The target is a cupin domain-containing protein from Alphaproteobacteria.

Target sequence: MVVASRSGAKLNMNIAALKEKLAADGFREIDVLEWEADRFNETHSHPYTARAYILSGTLTVDCGTEATTCGKGDEFTLEPNIPHTERAGPEGVKFVFGIKR

Starting antibody Fv, numbered sequentially along each chain: VH: DVQLQESGPSLVKPSQTLSLTCSVTGDSVSKNIWSWIRKFPGNRLEYMGYVDYAGYAYYNPSLKSRISITRDTSKNQYYLDLNSVTTEDTATYYCANLNLGYWGQGTLVTVSA VL: DIVLTQSPATLSVTPGNSVSLSCRASQSVGNYLHWYQQKSHESPRLLIKAASQRVSGIPSRFSGSGSGTDFTLSINSVETEDFGMYFCQQSKSVNPTFGGGTKLEIK

Backbone model:
């Protein structure tokens, strides 16, 4: 299940604060990723929960039955073992990412 | 430009572990999904597995008990270990990024007594 | 696993003629079907992505079509540098699979 939400408090969306929030929520291996425009990651899956905060651009996660597009200030969470593709928008995407095993 | 280069032995004895290194330039190993693929004599291609940008490795179920794919982000390398090889593991081994369509030059590994 | 069946296994052609190569999937892959060329002693080269999207730098004589289970790679006016192996690959499932290949050779 991909869960996306828009935060009304995104005014404090700096990287250090987002990393601390991910860590406090139990996420690990936290990093910042930046993908070029129109990057498409082919179908893959993983046994961890993934969570990301979008800093700029857009990211579309397609799970086959539905696709979710997230932009600046959005959070998404991807549950374990869901096959999905990922596509960066026309301006790329930058996001803070972490996993929970 | 992203470039991938395989390195490792060209000859491995049966029952040993086949170990290969892929060196990546032009992109960070920590920021993408990186694969191993092999081509058998007779031109059959087999996807072996990947390591993702969080360090998780996926393995083709046909190899799952024998394969390990790992990475070293400080060296910008990722690795293949295939245990308990037989002559049926003789193949050309490629590291690759399928999303970008970039492949290494391939390295022939022969498994022979 | 999704099985990809390529036909014919071998295609003999005189340069200047056009050919079509077939790839059939055992179940729908949508447009997640890609075409590679591999010449002797070279790595695979991605030609067509997502069934019909020619990769930058690939000559316009290459084109792809199809969706679901039936896919075609077309080469209009084959040139001598086009001889070699052609593979299809699906990325619909987590475990990508490849077709058995079509050898394009000079007649």
């Amino acid at each position: 299940m991909v869960v996306a939400s828009r935060s009304g408090a995104k005014l404090n969306m700096n990287i250090a604060a987002l990393k601390e929030k991910l860590a406090a929520d139990g996420f690990r291996e936290i990093d910042v990723l930046e993908w070029e425009a129109d990057r498409f990651n082919e179908t893959h899956s993983h046994p961890y929960t993934a969570r990301a905060y979008i800093l700029s651009g857009t990211l579309t996660v397609d799970c086959g039955t539905e696709a979710t597009t997230c932009g600046k200030g959005d959070e998404f969470t991807l549950e374990p073992n869901i096959p999905h593709t990922e596509r960066a928008g026309p301006e790329g995407v930058k996001f803070v990412f972490g996993i929970k095993r | 430009d992203v470039q991938l280069q395989e390195s490792g032995p060209s000859l491995v004895k049966p029952s040993q572990t086949l170990s290969l290194t892929c060196s990546v330039t032009g992109d960070s190993v920590s920021k993408n999904i990186w694969s191993w693929i092999r081509k058998f004599p007779g031109n059959r291609l087999e996807y072996m597995g990947y390591v993702d940008y969080a360090g998780y490795a996926y393995y083709n179920p046909s190899l799952k008990s024998r394969i390990s794919i790992t990475r070293d982000t400080s060296k910008n390398q990722y690795y293949l270990d295939l245990n308990s090889v037989t002559t049926e593991d003789t193949a050309t081994y490629y590291c690759a990024n399928l999303n970008l369509g970039y492949w290494g030059q391939g390295t022939l590994v022969t498994v022979s007594a | 696993d999704i099985v990809l069946t390529q036909s014919p296994a071998t295609l003999s052609v005189t340069p200047g003629n056009s050919v079509s190569l077939s790839c059939r999937a055992s179940q729908s892959v949508g447009n997640y079907l890609h075409w590679y060329q591999q010449k002797s002693h070279e790595s695979p080269r991605l030609l067509i992505k997502a069934a019909s999207q020619r990769v930058s730098g690939i000559p316009s004589r290459f084109s792809g079509s199809g969706s679901g289970t039936d896919f075609t790679l077309s080469i209009n006016s084959v040139e001598t540098e086009d001889f070699g192996m052609y593979f299809c690959q699906q990325s619909k499932s987590v475990n990508p699979t490849f077709g058995g290949g079509t050898k394009l050779e000079i007649k």

Every structure and outcome here is a computed prediction, and none comes from an experiment.

Heavy Lys31 rests against target Leu33 and hydrogen-bonds through its backbone to target Trp35 and Arg39, while heavy Asn32 also bonds to that arginine. Is binding predicted to improve with heavy p.Lys31Met + p.Asn32Gln?

No, it is predicted to worsen, so the starting design remains the incumbent. The hydrogen bonds survive and the methionine also reaches target Glu34, leaving the decline unexplained.

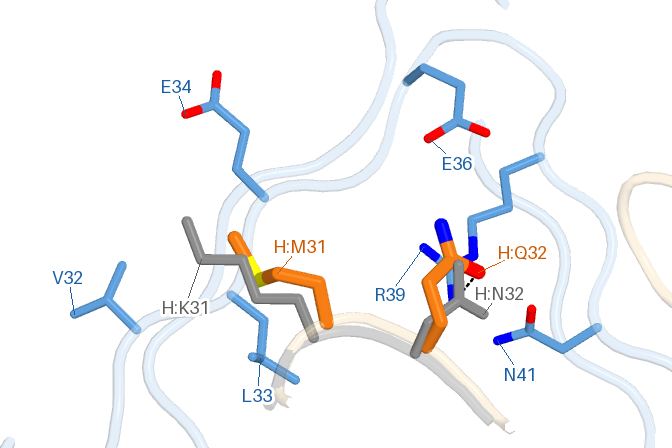
Heavy p.Lys31Met + p.Asn32Gln near target Leu33, Glu34 and Arg39, with old side chains gray, new ones orange and the target blue. The close-ups each come from a single predicted structure, whose polar contacts are dashed; the description keeps to bonds found in a majority of the models.

Heavy Asn99 lies along target Phe40, hydrogen-bonding to target Asn41 and the Glu42 backbone. Light Ser91 bonds to target Glu42 and Thr43. Where does heavy p.Asn99Val + light p.Ser91Ile stand against the incumbent in predicted binding?

Far behind, with no reliable placement on the target. Neither new side chain can hydrogen-bond, which probably suits this polar stretch poorly.

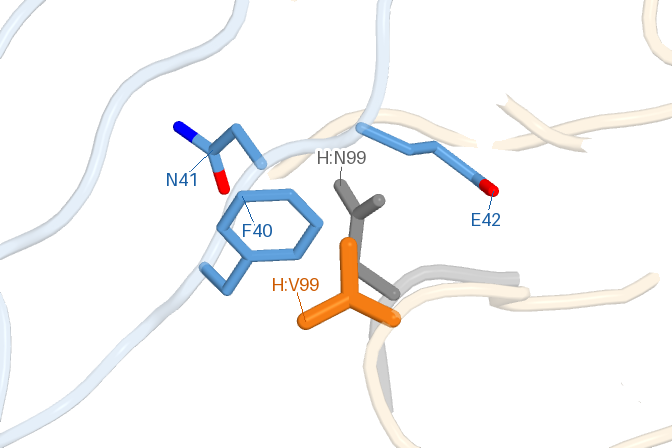
Heavy p.Asn99Val beside target Phe40, Asn41 and Glu42.

Heavy Asp52 hydrogen-bonds to target Tyr48, and heavy Ala54 nestles against target Tyr48 and Ile99. How does heavy p.Asp52Glu + p.Ala54Glu affect the modelled bound state?

It is greatly destabilised, and the pose becomes uncertain. The longer acid may overshoot the tyrosine, or the added charge may be costly beside a hydrophobic surface.

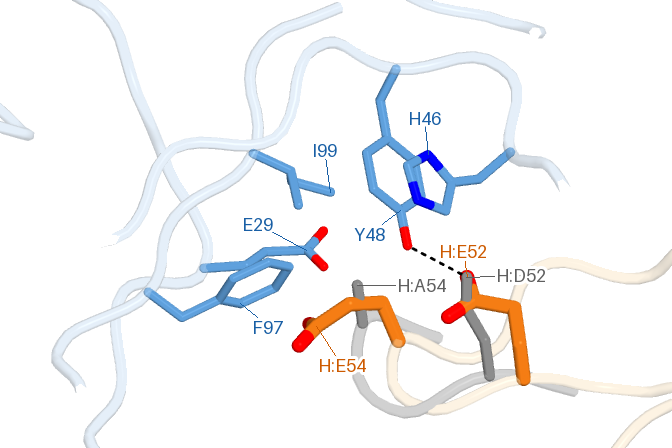
Heavy p.Asp52Glu + p.Ala54Glu near target Tyr48, Phe97 and Ile99.

Heavy Ile33 and light Val94 both touch target His44, the valine also meeting target Pro83. Heavy Tyr56 covers target His46, Pro47 and Tyr48. Is better binding expected from heavy p.Ile33Gln + heavy p.Tyr56Asn + light p.Val94Ser?

No, far worse, and no dependable complex emerges. Every edit trades nonpolar surface for a polar group, so lost packing is plausible, though no single edit can be blamed.

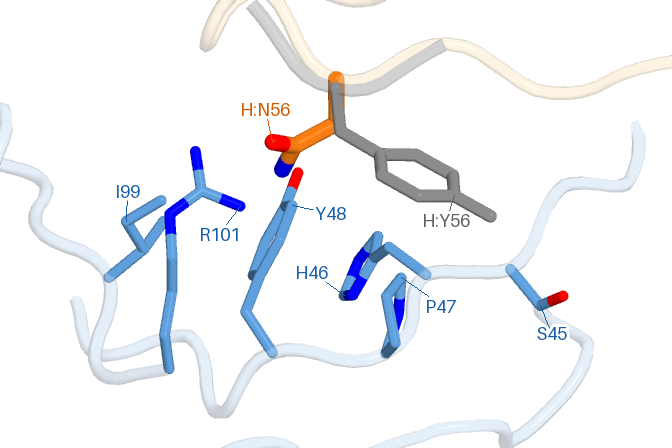
Heavy p.Tyr56Asn, overlaid on the earlier design's pose, near target His46, Pro47 and Tyr48.

Heavy Lys31 sits by target Leu33, Trp35 and Arg39, and light Ser91 bonds to target Glu42 and Thr43. Where does predicted binding place heavy p.Lys31Arg + light p.Ser91Arg?

Far ahead, and this design becomes the incumbent. Light Arg91 forms a salt bridge with target Glu42, and heavy Arg31 adds a hydrogen bond to the target Glu34 backbone. Together these seem to outweigh the like charges of heavy Arg31 and target Arg39, and the loss of heavy Asn32's bond to the latter.

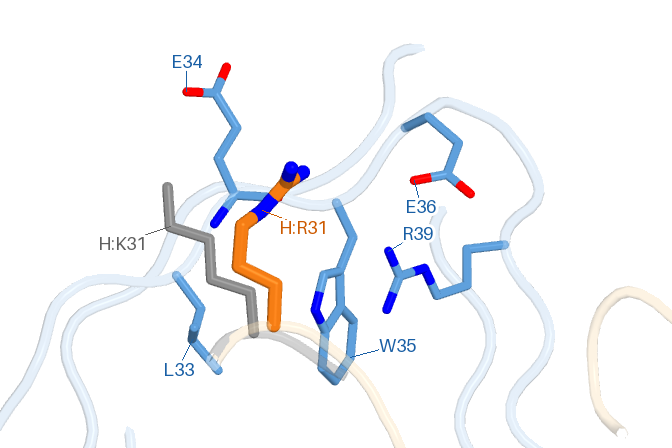
Heavy p.Lys31Arg beside target Glu34, Trp35 and Arg39.

In heavy CDR1, Ser30 grazes target Leu33, while Arg31 bonds to target Glu34, Trp35 and Arg39. What does heavy p.Ser30Thr + p.Arg31Lys do to the computed bound state?

It is destabilised. The threonine only brushes the target. The lysine bonds to the target Val32 backbone but gives up the bonds to target Glu34 and Trp35, which may account for the decline.

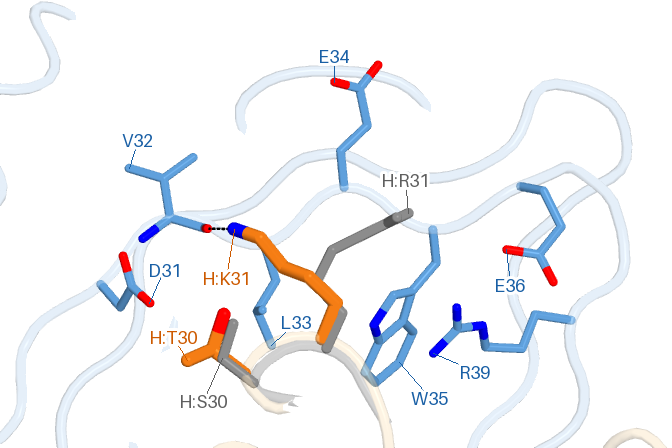
Heavy p.Ser30Thr + p.Arg31Lys near target Val32, Leu33, Glu34 and Trp35.

Heavy Asn99 bonds to target Asn41 and the Glu42 backbone, and light Arg91 pairs with that glutamate's charge. Does heavy p.Asn99Ser + light p.Arg91Asn improve predicted binding?

No, it is far worse, without a trustworthy pose. Both replacements are polar but shorter, so they may fail to reach their partners.

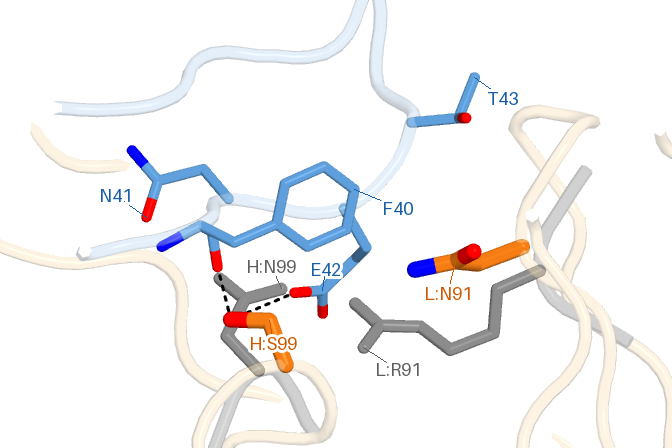
Heavy p.Asn99Ser + light p.Arg91Asn near target Asn41, Glu42 and Thr43.

Heavy Tyr53 lies against target Leu33, Trp35 and Phe97 and bonds to target Glu86. Heavy Tyr56 covers target His46 to Tyr48, and light Ser93 skims target Thr43. Where is heavy p.Tyr53His + heavy p.Tyr56Trp + light p.Ser93Pro expected to stand?

Far behind the incumbent, with its placement unresolved. Histidine may suit the hydrophobic patch poorly, tryptophan may crowd its site, or proline may distort light CDR3.

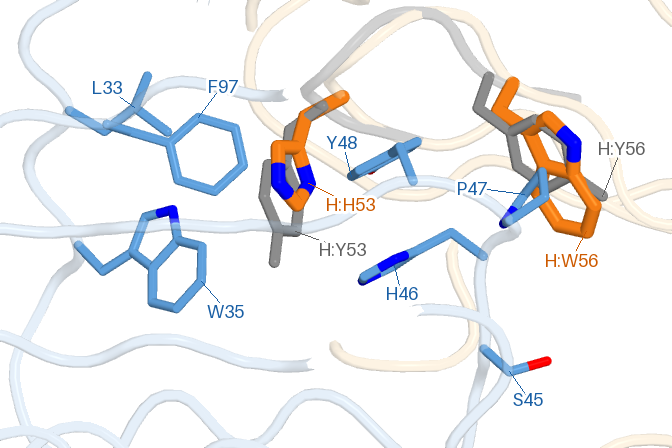
Heavy p.Tyr53His + p.Tyr56Trp near target Trp35, Pro47, Tyr48 and Phe97.

Heavy Asp27 only just reaches target Arg39. Heavy Tyr50, in CDR2, leans on target His44 and bonds to the target Ser45 backbone. How does the modelled bound state respond to heavy p.Asp27Glu + p.Tyr50Asn?

It is stabilised, giving a new incumbent. Heavy Glu27 forms a salt bridge with target Arg39, presumably thanks to its extra methylene. Heavy Asn50 makes no lasting contact, while heavy Asp52 gains packing against target Tyr48. The tyrosine's contacts appear dispensable in this pairing.

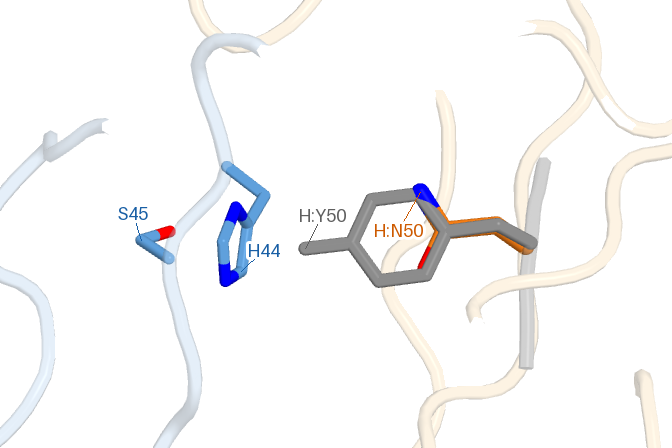
Heavy p.Tyr50Asn beside target His44 and Ser45.

Heavy Glu27 pairs with target Arg39, and heavy Tyr56 now spans target Pro47, Tyr48, Ile99 and Arg101. Is binding predicted to be better with heavy p.Glu27Trp + p.Tyr56His?

No, much worse, and the model cannot settle on a complex. Tryptophan cannot keep the salt bridge, a likely cost, while the histidine's share is unknown.

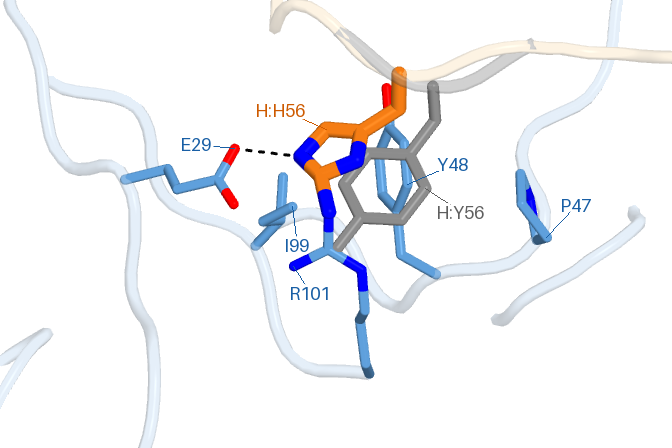
Heavy p.Tyr56His near target Pro47, Tyr48, Ile99 and Arg101.

Heavy Glu27 holds target Arg39, and heavy Ile33 touches target His44. Where does heavy p.Glu27Leu + p.Ile33Pro fall in predicted binding?

Far behind, again lacking a credible pose. Leucine removes the charge pairing, and proline may bend the backbone at the end of heavy CDR1.

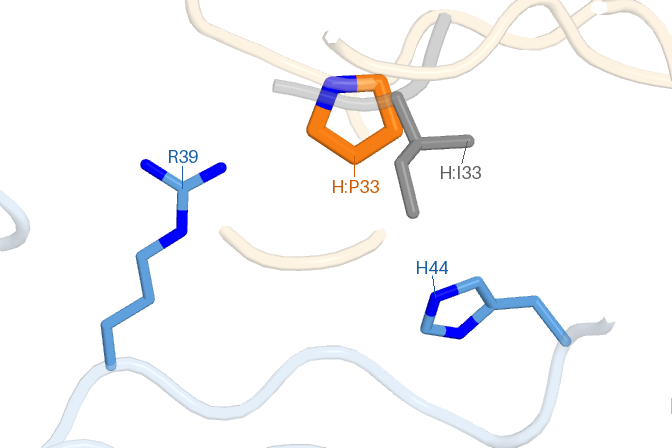
Heavy p.Ile33Pro near target Arg39 and His44.

Heavy Tyr56 lies over target Pro47, Tyr48, Ile99 and Arg101, while light Val94 fits against target His44, Ser45 and Pro83. What is the computed effect of heavy p.Tyr56Pro + light p.Val94Tyr on the bound state?

It is strongly destabilised, with no convincing arrangement. Proline could deform heavy CDR2, and tyrosine may be too large for the valine's niche.

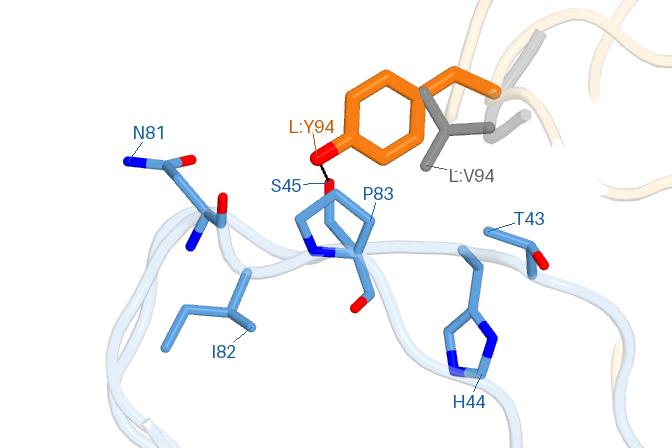
Light p.Val94Tyr near target His44, Ser45 and Pro83.

Heavy Arg31 bonds to target Glu34, Trp35 and Arg39, close to the last one's positive charge. Heavy Tyr56 spans the surface from target Pro47 to Arg101, and heavy Leu100 grazes target Glu36. Is better binding expected with heavy p.Arg31Asn + p.Tyr56Gln + p.Leu100Phe?

Yes, and this design takes over as the incumbent. Heavy Asn31 keeps the hydrogen bonds without the like charge. Heavy Gln56 still lies against target Pro47 and Tyr48 and now bonds to target Arg101, while heavy Phe100 has no steady partner. Heavy Asn99 trades its bond to target Asn41 for one to the target Phe40 backbone. Reduced repulsion and the glutamine's bond may both help, but neither is isolated.

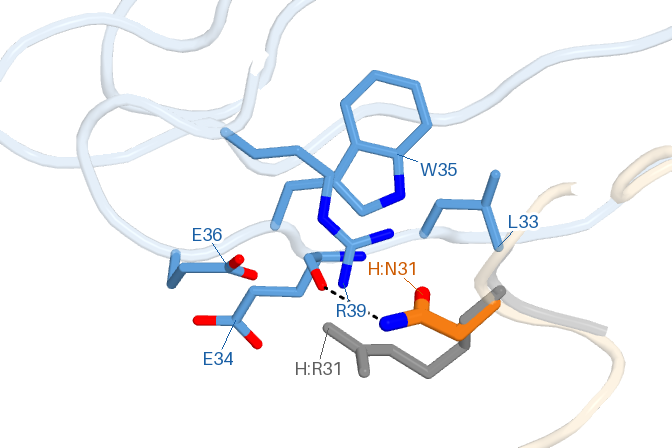
Heavy p.Arg31Asn beside target Glu34, Trp35 and Arg39.

Heavy Tyr53 covers target Leu33, Trp35 and Phe97 and bonds to target Glu86. Heavy Leu98 touches target Asn41 and Glu42, and light Arg91 lies along target Glu42 and Thr43, by now without its salt bridge. Where does heavy p.Tyr53Ile + heavy p.Leu98Tyr + light p.Arg91Met stand in predicted binding?

About level, so the incumbent stays. Isoleucine keeps the hydrophobic contacts but loses the bond to target Glu86. Methionine retains the packing against target Glu42 and the backbone bond to target Thr43, and heavy Tyr98 gains a bond to that threonine's backbone. Gains and losses may cancel.

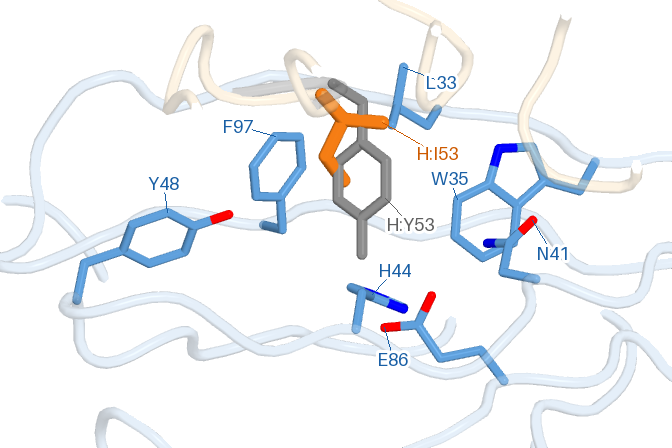
Heavy p.Tyr53Ile near target Leu33, Trp35, Glu86 and Phe97.

Heavy Asn31 bonds to target Glu34, Trp35 and Arg39, and heavy Ile33 rests on target His44. How does heavy p.Asn31Lys + p.Ile33Arg alter the modelled bound state?

It is greatly destabilised. The arginine still touches target His44, but the lysine abandons the asparagine's partners for a salt bridge with target Asp31 and a bond to the target Val32 backbone. Heavy Glu27 loses target Arg39, suggesting that the loop has shifted unfavourably.

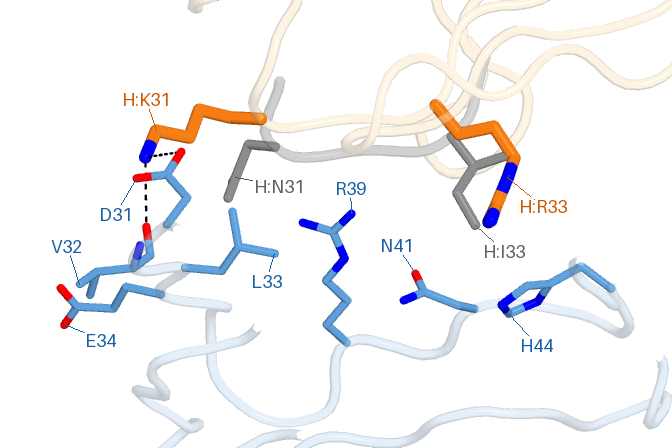
Heavy p.Asn31Lys + p.Ile33Arg near target Asp31, Val32, Arg39 and His44.

Heavy Ala54 tucks against target Tyr48, Phe97 and Ile99, and heavy Asn99 bonds to the backbone of target Phe40 and Glu42. Does predicted binding improve with heavy p.Ala54Phe + p.Asn99Tyr?

No, it is far worse. The phenylalanine exchanges target Tyr48 for Glu29, and the tyrosine leaves target Glu42 for Asp38, Arg39 and Phe40. Heavy Asp52 and Leu98 also lose packing, so the rings are probably too bulky for the original fit.

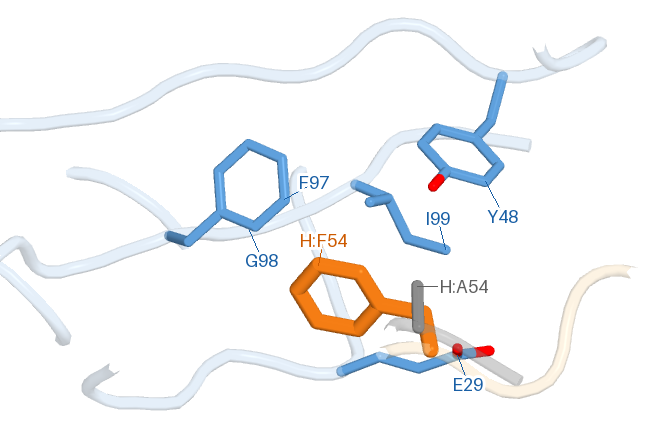
Heavy p.Ala54Phe near target Glu29, Tyr48, Phe97 and Ile99.

Heavy Asn31 holds target Glu34, Trp35 and Arg39, while heavy Asn99 holds target Phe40 and Glu42. Where is heavy p.Asn31Gln + p.Asn99Arg expected to stand against the incumbent?

Far behind. The glutamine loses the bond to target Trp35. The arginine gains a salt bridge with target Glu36, but drops the asparagine's backbone bonds and approaches target Arg39, apparently a poor exchange.

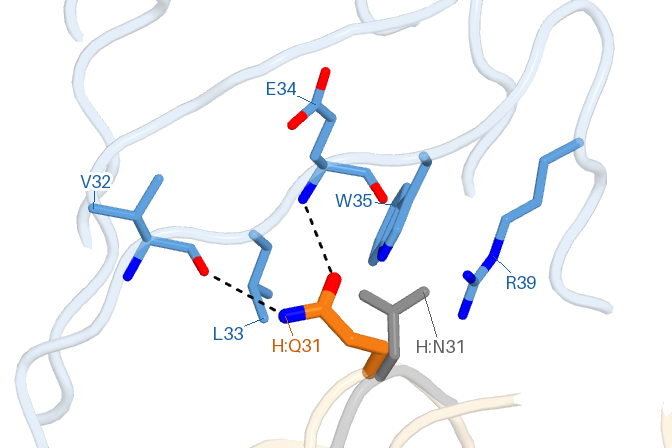
Heavy p.Asn31Gln near target Leu33, Glu34, Trp35 and Arg39.

The best design overall therefore carries heavy p.Asp27Glu + p.Lys31Asn + p.Tyr50Asn + p.Tyr56Gln + p.Leu100Phe with light p.Ser91Arg. It is predicted to bind far better than the start, through a confidently modelled interface.

Final sequence: VH: DVQLQESGPSLVKPSQTLSLTCSVTGESVSNNIWSWIRKFPGNRLEYMGNVDYAGQAYYNPSLKSRISITRDTSKNQYYLDLNSVTTEDTATYYCANLNFGYWGQGTLVTVSA VL: DIVLTQSPATLSVTPGNSVSLSCRASQSVGNYLHWYQQKSHESPRLLIKAASQRVSGIPSRFSGSGSGTDFTLSINSVETEDFGMYFCQQRKSVNPTFGGGTKLEIK

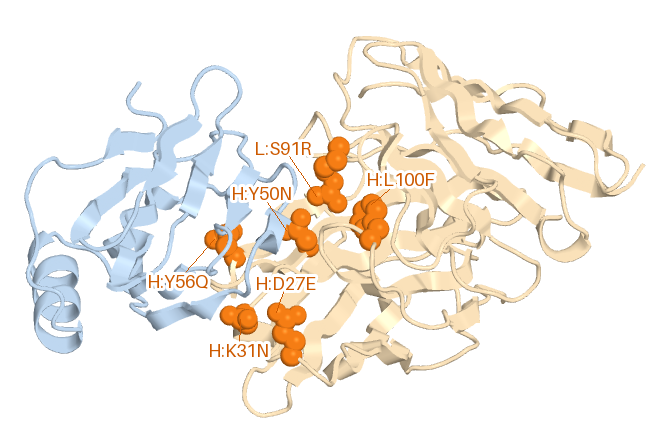
The whole final complex, with the target pale blue, the binder pale orange and side chains that differ from the start as orange spheres.

For this target, the predictions favor glutamate at heavy 27 to pair with target Arg39, and neutral asparagine at heavy 31 to bond along the neighbouring strand. Heavy 53 needs a hydrophobic side chain against target Leu33, Trp35 and Phe97. Around target Tyr48, they favor aspartate at heavy 52, a small alanine at heavy 54 and glutamine at heavy 56, which reaches target Arg101.

Along target Phe40 to His44, they favor asparagine at heavy 99, a long side chain such as arginine or methionine at light 91, and compact hydrophobic residues at heavy 33 and light 94. Every design that replaces heavy Ile33, Ala54 or Asn99 or light Val94, or introduces a loop proline, fares far worse in prediction. Since edits always come in combination, these preferences are inferences, but they warn against adding bulk or a new salt bridge at the expense of existing backbone hydrogen bonds.